# A minibinder for a PAS domain-containing protein from Rhodospirillales

Target sequence: MNESHFTDPSLWDGEVLYLPRPTGRSQMIATVHAYWHGRRGGKKFPTRGDIDPLALGPALLPYLSLVTIERDPFRVQYRLVGTEVARFYGAEMRGRWVDQMNDIWPHQDIVDTHETYRRIVESGAPQFGLSLIEWQERPDHIFEFARFPIAEDGTTITHCLGLDDFTMIEPARGCAV

Starting binder sequence: MTREELAEIVPFLVRQFFADLREYRRERGVRSEAGKRRAHAAFLRTREGRRAVLVLRYFQRLI

Backbone model:
């Protein structure tokens, strides 16, 4: 089932459309992807020590996130949250667990976000997709994202470096619907 | 994404849109041409219709 992923209507999972590769529209995703790939070298995954988000520079840093991933139970915690990521979601996320965002995120967004990380742990590969996120003040937003696994011991994924490309979001039309 | 993947996903998304629209009409018993036009406009205001348009627009910017 690896040869054609586009004949199946199940490409959507909640409000996320998962893609086998980035679309090519986002130069930011391309840059982070190349960085991650280069830092892992011949290893299956880079370690946390191989990844320095500051090295990606001031243009990308606002759109980056870094999470830790725990198992038994499965939990995800934000460790680094770029300023544009925090602004888009309307919250200070650093130090917070995804399953504890109920006070500021719609339930579906929590579910979709948690499943994004479950999927990357299961696949063991970089993840690409489009996400439709609705907030009370900014409905009908879509953005491209990428997530890149990091494994401290070289095999068990412990972190995920993420890039959310909010620069491609078009404003909602201001006319009557 | 490769050119082959792009050539595959856009037609797939278009097919999915029209399949969803047909089901929307069926669920509401819409049969007349005037009713179909109203249902199409109404579907585009639903979450499913809006996301389909946004996703297709996103890919169209690759051309």
């Amino acid at each position: 089932m690896n040869e054609s992923h586009f004949t199946d209507p199940s490409l959507w999972d909640g409000e996320v459309l998962y893609l086998p590769r980035p679309t090519g529209r986002s130069q930011m995703i391309a840059t982070v992807h190349a960085y991650w790939h280069g830092r892992r070298g011949g290893k299956k995954f880079p370690t946390r020590g191989d990844i320095d988000p500051l090295a990606l520079g001031p243009a990308l840093l606002p759109y980056l996130s870094l999470v830790t991933i725990e198992r038994d139970p499965f939990r995800v915690q934000y460790r680094l949250v770029g300023t544009e990521v925090a602004r888009f979601y309307g919250a200070e996320m650093r130090g917070r667990w995804v399953d504890q965002m109920n006070d500021i995120w719609p339930h579906q967004d929590i579910v979709d976000t948690h499943e994004t990380y479950r999927r990357i742990v299961e696949s063991g590969a970089p993840q690409f997709g489009l996400s439709l996120i609705e907030w009370q003040e900014r409905p009908d937003h879509i953005f491209e994202f990428a997530r890149f696994p990091i494994a401290e011991d070289g095999t068990t994924i412990t972190h995920c470096l993420g890039l959310d490309d909010f620069t491609m979001i078009e404003p909602a039309r201001g006319c009557a619907v | 994404m490769t050119r082959e993947e792009l050539a595959e996903i856009v037609p797939f998304l278009v097919r999915q849109f029209f399949a969803d629209l047909r089901e929307y009409r069926r669920e509401r018993g819409v049969r007349s041409e005037a009713g179909k036009r109203r249902a199409h406009a109404a579907f585009l205001r639903t979450r499913e219709g809006r996301r389909a348009v946004l996703v297709l627009r996103y890919f169209q910017r690759l051309i």

All structures and binding effects here were computed rather than measured, and they may be mistaken.

## Where helices 1 and 3 meet the target

Step 1 combined A52L and V55M in the binder's helix 3, and the pair outperformed the starting design in silico. L52 reached target W12, whereas alanine had lacked a stable partner. M55 kept valine's contacts with target W12 and I142 and added the strand residues L17 and L130. The pose shifted, bringing binder I9 and F12 against target L17. Fuller coverage of this hydrophobic surface probably helped, though neither mutation was tested alone. The variant became the parent, the design on which steps were built until another outperformed it.

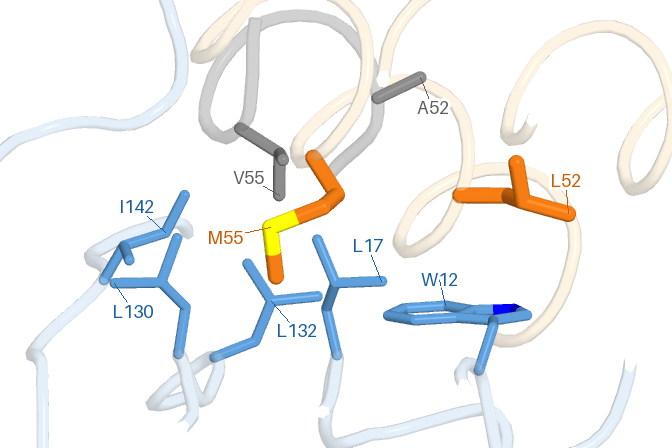
A52L and V55M beside target W12, L17, L130 and I142, with old side chains gray, new ones orange and target residues blue. Dashes in these pictures mark polar contacts in a single prediction; the text follows the consensus of the predictions, so the two can differ.

Step 2, E5W in helix 1, was predicted to bind far worse. The glutamate had formed a salt bridge with target R21, and the tryptophan variant could not be placed reliably. A bulky, neutral ring seemed a poor substitute for that charge pair.

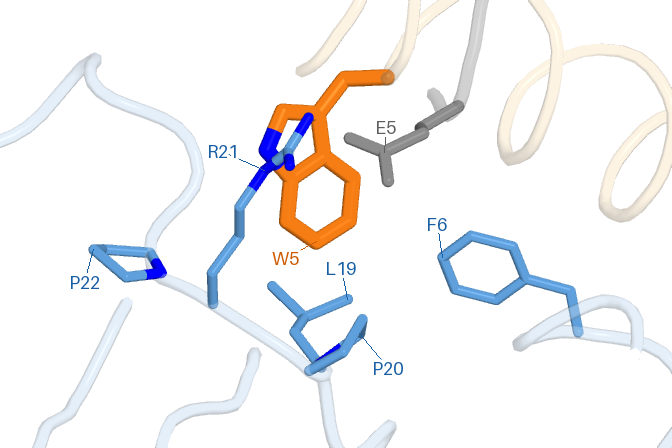
E5W with target F6, L19 and R21.

In step 3, R57T in helix 3 left predicted binding about the same. Threonine rested against target R173, where arginine had put two positive charges close together. Removing that apparent repulsion brought no clear benefit, so R57 stayed.

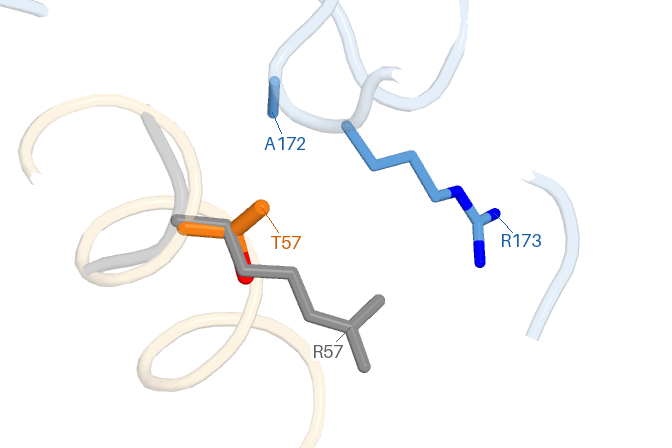
R57T beside target A172 and R173.

F12D, in helix 1, was computed to be strongly unfavorable in step 4. The phenyl ring had lain among target F6, P9, L11, W12 and L17. Aspartate gave no dependable pose, plausibly because it put a small, charged group into nonpolar surroundings.

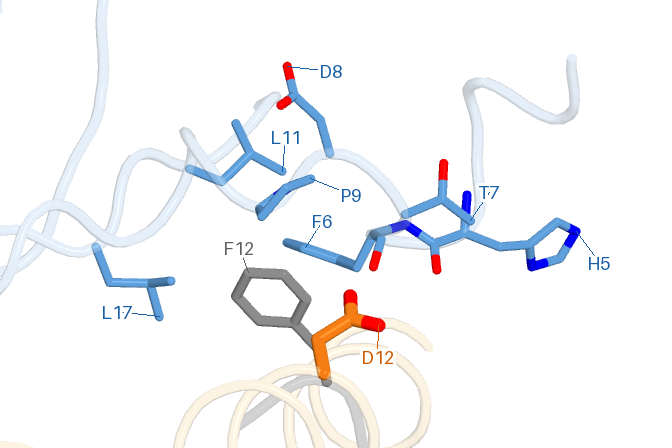
F12D laid onto the parent's pose, among target F6, P9, L11 and L17.

Step 5 paired R15E in helix 1 with R50N in helix 3 and underperformed badly in silico. Binder R15 had donated a hydrogen bond to the backbone of target F6, while R50 had formed salt bridges with target E134 and D140. Glutamate cannot donate that bond and asparagine has no charge, so either mutation might explain why the binding mode became uncertain.

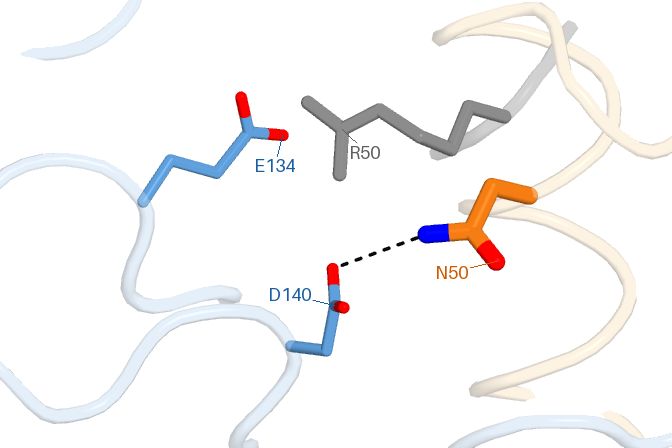
R50N with target E134 and D140.

## Around target P9, W12 and the acidic loop

Step 6 introduced Q16M in helix 1 and was computed to be roughly neutral. Methionine kept glutamine's contact with target P9 and added W12, while binder Y58 lost a hydrogen bond to target E170. The mutation was not carried forward.

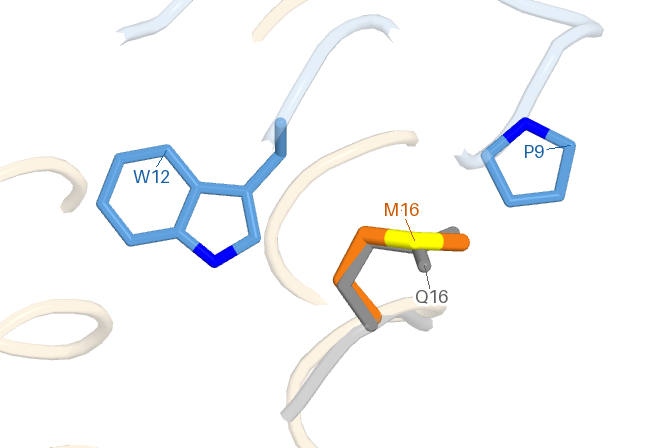
Q16M next to target P9 and W12.

R15K and R50Q, made together in step 7, were expected to reduce affinity. No reliable pose emerged, even though lysine preserved the positive charge at position 15. Arginine's hydrogen-bonding geometry toward target F6 may have mattered, or its charge near target E134 and D140, but the paired change could not distinguish the two.

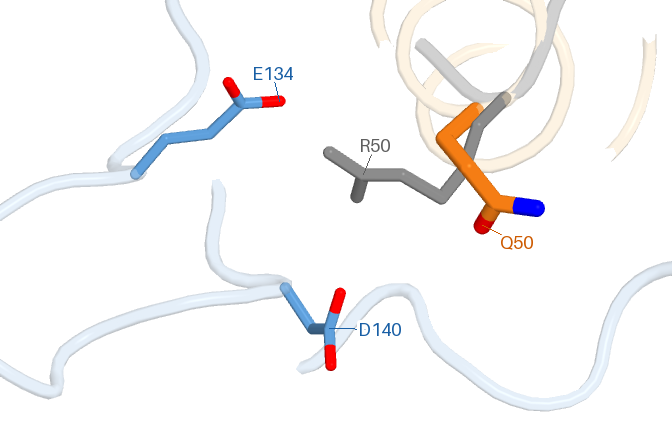
R50Q with target E134 and D140.

Step 8 tried M55Y in helix 3, which was predicted to bind worse. Methionine had fitted among target W12, L17, L130 and I142, whereas the tyrosine variant had no well-defined placement. The site probably accommodated a flexible, nonpolar chain more readily than a rigid ring bearing a hydroxyl.

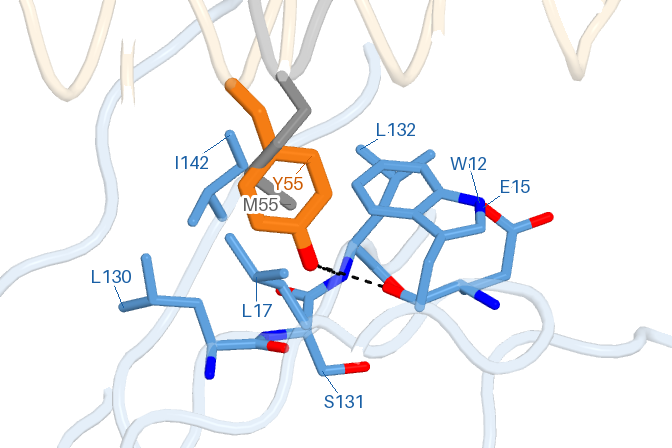
M55Y among target W12, L17, L130 and I142.

In step 9, Q16L in helix 1 outperformed the parent in silico and was kept. Leucine lay against target P9 and W12, where glutamine had reached only P9. Binder R51 gained a salt bridge with target D109, although other contacts lapsed, including that of binder I9 with target L17. Methionine had touched the same residues as leucine without benefit, so leucine's branched shape may have counted for more than hydrophobicity alone.

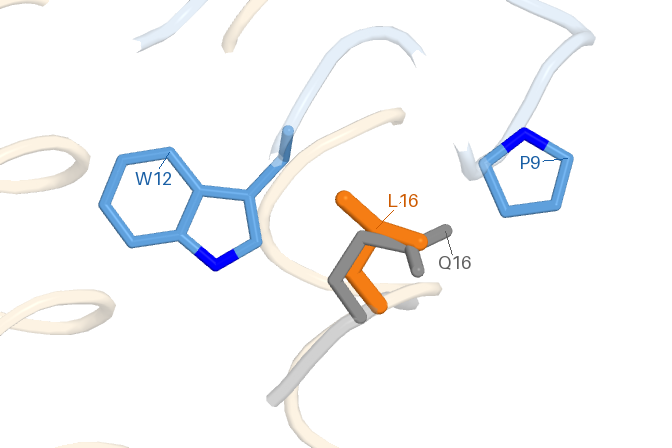
Q16L next to target P9 and W12.

## The binder's N-terminus and the target's strands

Step 10, M1N in the binder's opening loop, was computed to be unfavorable. Methionine had nestled against target F6, L19, R21 and T23, with a hydrogen bond between its backbone and that of target P22. Asparagine only grazed R21, suggesting that a long, nonpolar side chain had held this end in place.

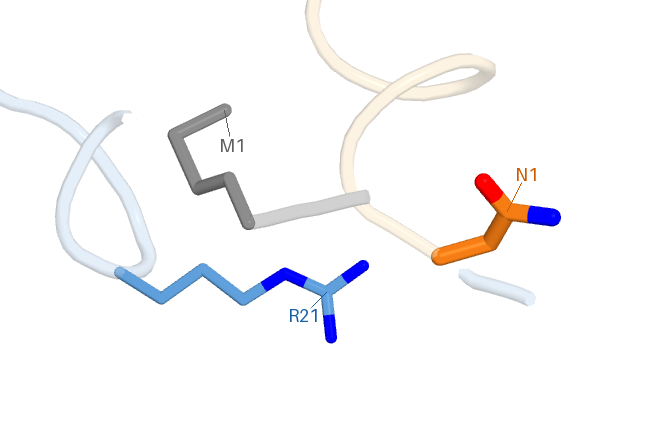
M1N near target R21, with the old binder laid onto the new pose.

With F59V in helix 3, step 11 was predicted to bind far better and supplied the new parent. Phenylalanine had pressed against target L17 and L130, which valine scarcely reached. Binder I9 regained target L17 and the backbone of binder L62 formed a hydrogen bond to target R25, while the salt bridge to target D109 from binder R51 was lost. The smaller side chain may have let its neighbors settle, but the contacts did not fully explain so large a gain.

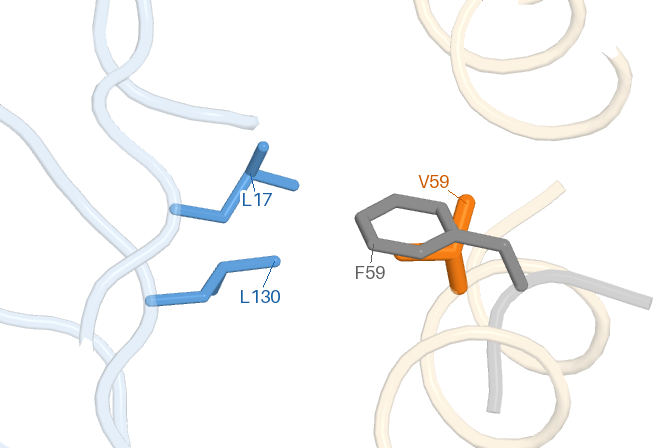
F59V beside target L17 and L130.

Step 12 joined L13V in helix 1 to Y58I in helix 3 and was expected to reduce affinity sharply. Tyrosine had contacted target L130, I142 and E170 and hydrogen-bonded to the backbone of M168; isoleucine retained only I142. The pose moved, and binder M55 lost target I142. Because L13 had merely brushed target L17, Y58I was the likelier cause, though it was not isolated.

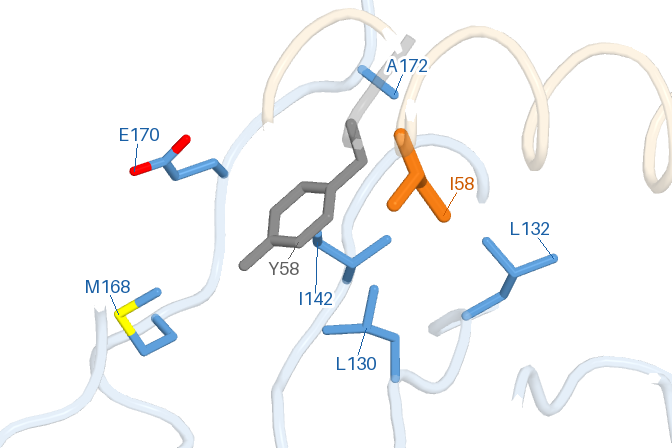
Y58I with target L130, I142, M168 and E170.

## The target's C-terminal tail and R25 loop

L44R in helix 2 made no appreciable difference in silico in step 13. Leucine had made no lasting target contact, while arginine hydrogen-bonded to the backbone of target V177. Binder V14 and L56 also met the target's tail, but these additions brought no advantage and the parent stood.

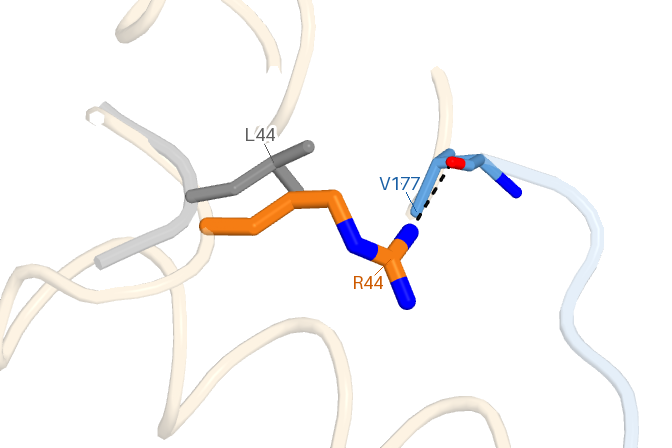
L44R near target V177.

Step 14, R57G in helix 3, was predicted to bind about as well as the parent and was not retained. By then R57 had no consistent partner, and glycine only skimmed target R173, G174 and C175. Together with R57T, this suggested that the side chain contributed little.

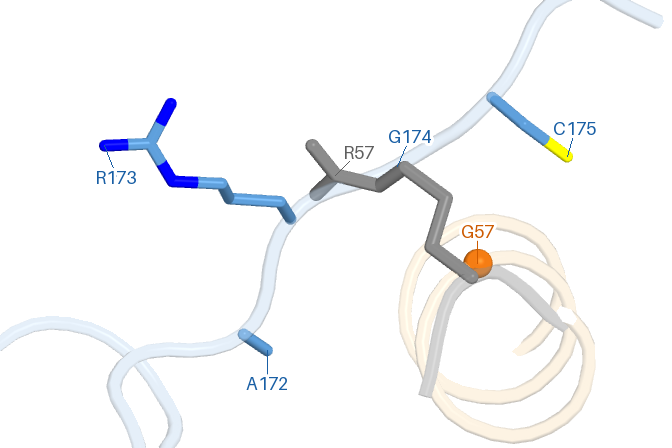
R57G alongside target R173, G174 and C175.

In step 15, L62A near the end of helix 3 was computed to be highly unfavorable. Leucine had leaned on target T23 and R25. Alanine still touched R25 but lost T23 and the backbone hydrogen bond to R25, and contacts along helix 1 rearranged. Leucine's bulk probably helped seat the binder against this loop.

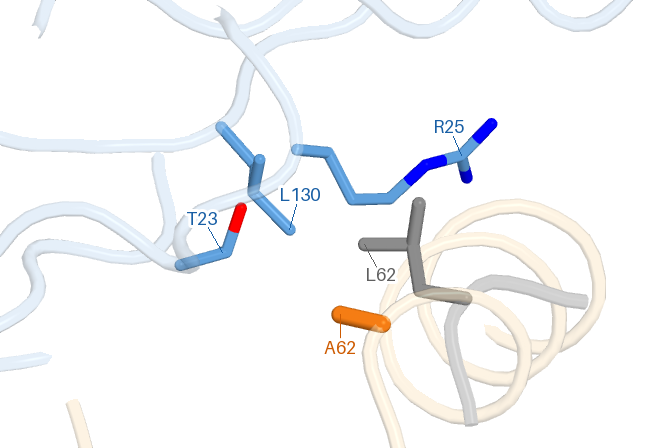
L62A with target T23, R25 and L130.

## The binder's aromatic positions and the start of helix 1

Step 16 placed Y58R in helix 3 and underperformed by a wide margin in silico. The tyrosine had covered target L130 and I142, and with arginine the complex could not be modelled with confidence. A positive charge apparently could not replace the ring, even with target E170 nearby.

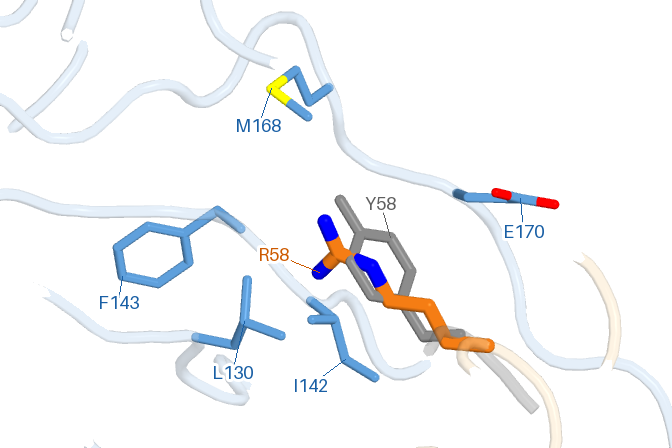
Y58R laid onto the parent's pose, near target L130, I142, M168 and E170.

The helix 1 mutation F12A, in step 17, was expected to reduce affinity. Phenylalanine had spanned target F6, D8, P9, L11 and L17, but alanine reached only F6. Binder R15 also lost its hydrogen bond to target F6, and binder L16 left target P9. Since alanine adds no charge, losing the ring probably accounted for part of the F12D result too.

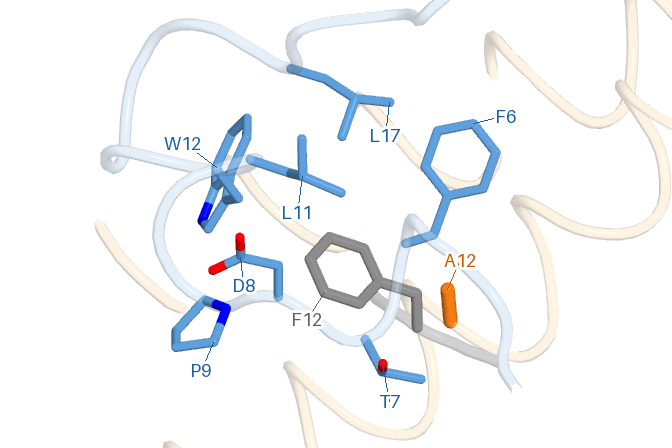
F12A among target F6, D8, P9, L11 and L17.

Step 18 combined H40R in helix 2 with Y58F in helix 3; it roughly matched the parent in silico and was not adopted. Neither residue at position 40 engaged the target steadily. F58 kept target L130 and I142 and touched M168 without the hydrogen bond, implying that the ring mattered more than its hydroxyl.

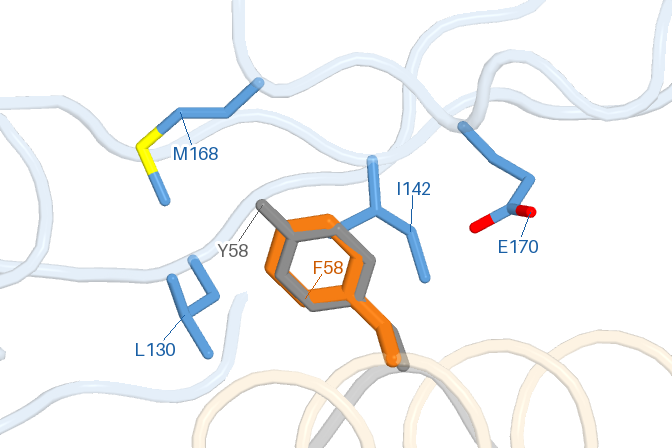
Y58F with target L130, I142, M168 and E170.

E4N and E5V, both in helix 1, gave a variant predicted to bind far worse in step 19. Position 4 had no stable target contact before or after. V5 touched target F6 and R21 but could not form the salt bridge, and binder M1 lost target F6, L19 and P20. As with E5W, loss of the charge pair was a plausible cause, although E4N may have contributed.

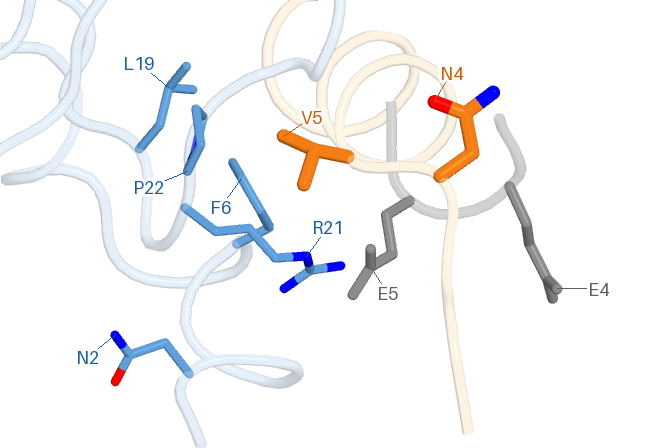
E4N and E5V near target F6, L19, R21 and P22.

## The interface as a whole

The best design overall came from step 11, carried Q16L, A52L, V55M and F59V, and was predicted to bind far better than the start.

Its sequence: MTREELAEIVPFLVRLFFADLREYRRERGVRSEAGKRRAHAAFLRTREGRRLVLMLRYVQRLI

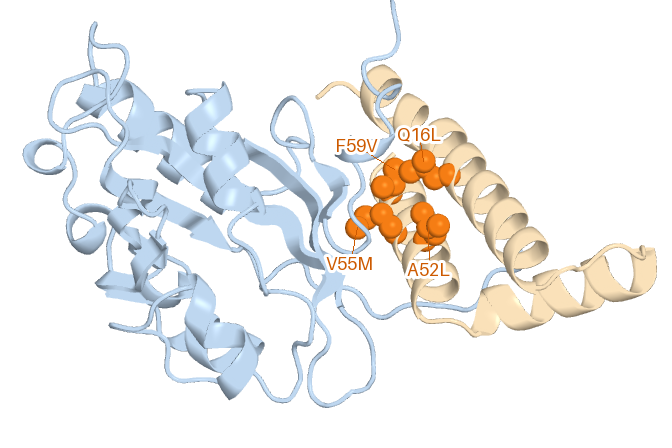
The whole final complex, with the target pale blue, the binder pale orange and side chains that differ from the start as orange spheres.

The predictions favored a hydrophobic center with carefully sized side chains. On the binder, that meant phenylalanine at 12 against target F6, P9, L11 and L17, leucine at 16 against target P9 and W12, and tyrosine or phenylalanine at 58 over target L130 and I142. Binder L52 and M55 were favored as a pair around target W12, while position 59 did much better with valine than with phenylalanine.

At the edges, the predictions favored binder M1 and L62 along the target loop from L19 to R25, and binder E5 opposite target R21. Binder R15 and R50 seemed safest left alone, although they were only changed together and R50 was not among the final contacts. Changes at binder 44 and 57, near the target's tail, offered little. The changes to avoid were removing the ring at 12 or 58, shortening 1 or 62, putting tyrosine at 55 and giving up the negative charge at 5.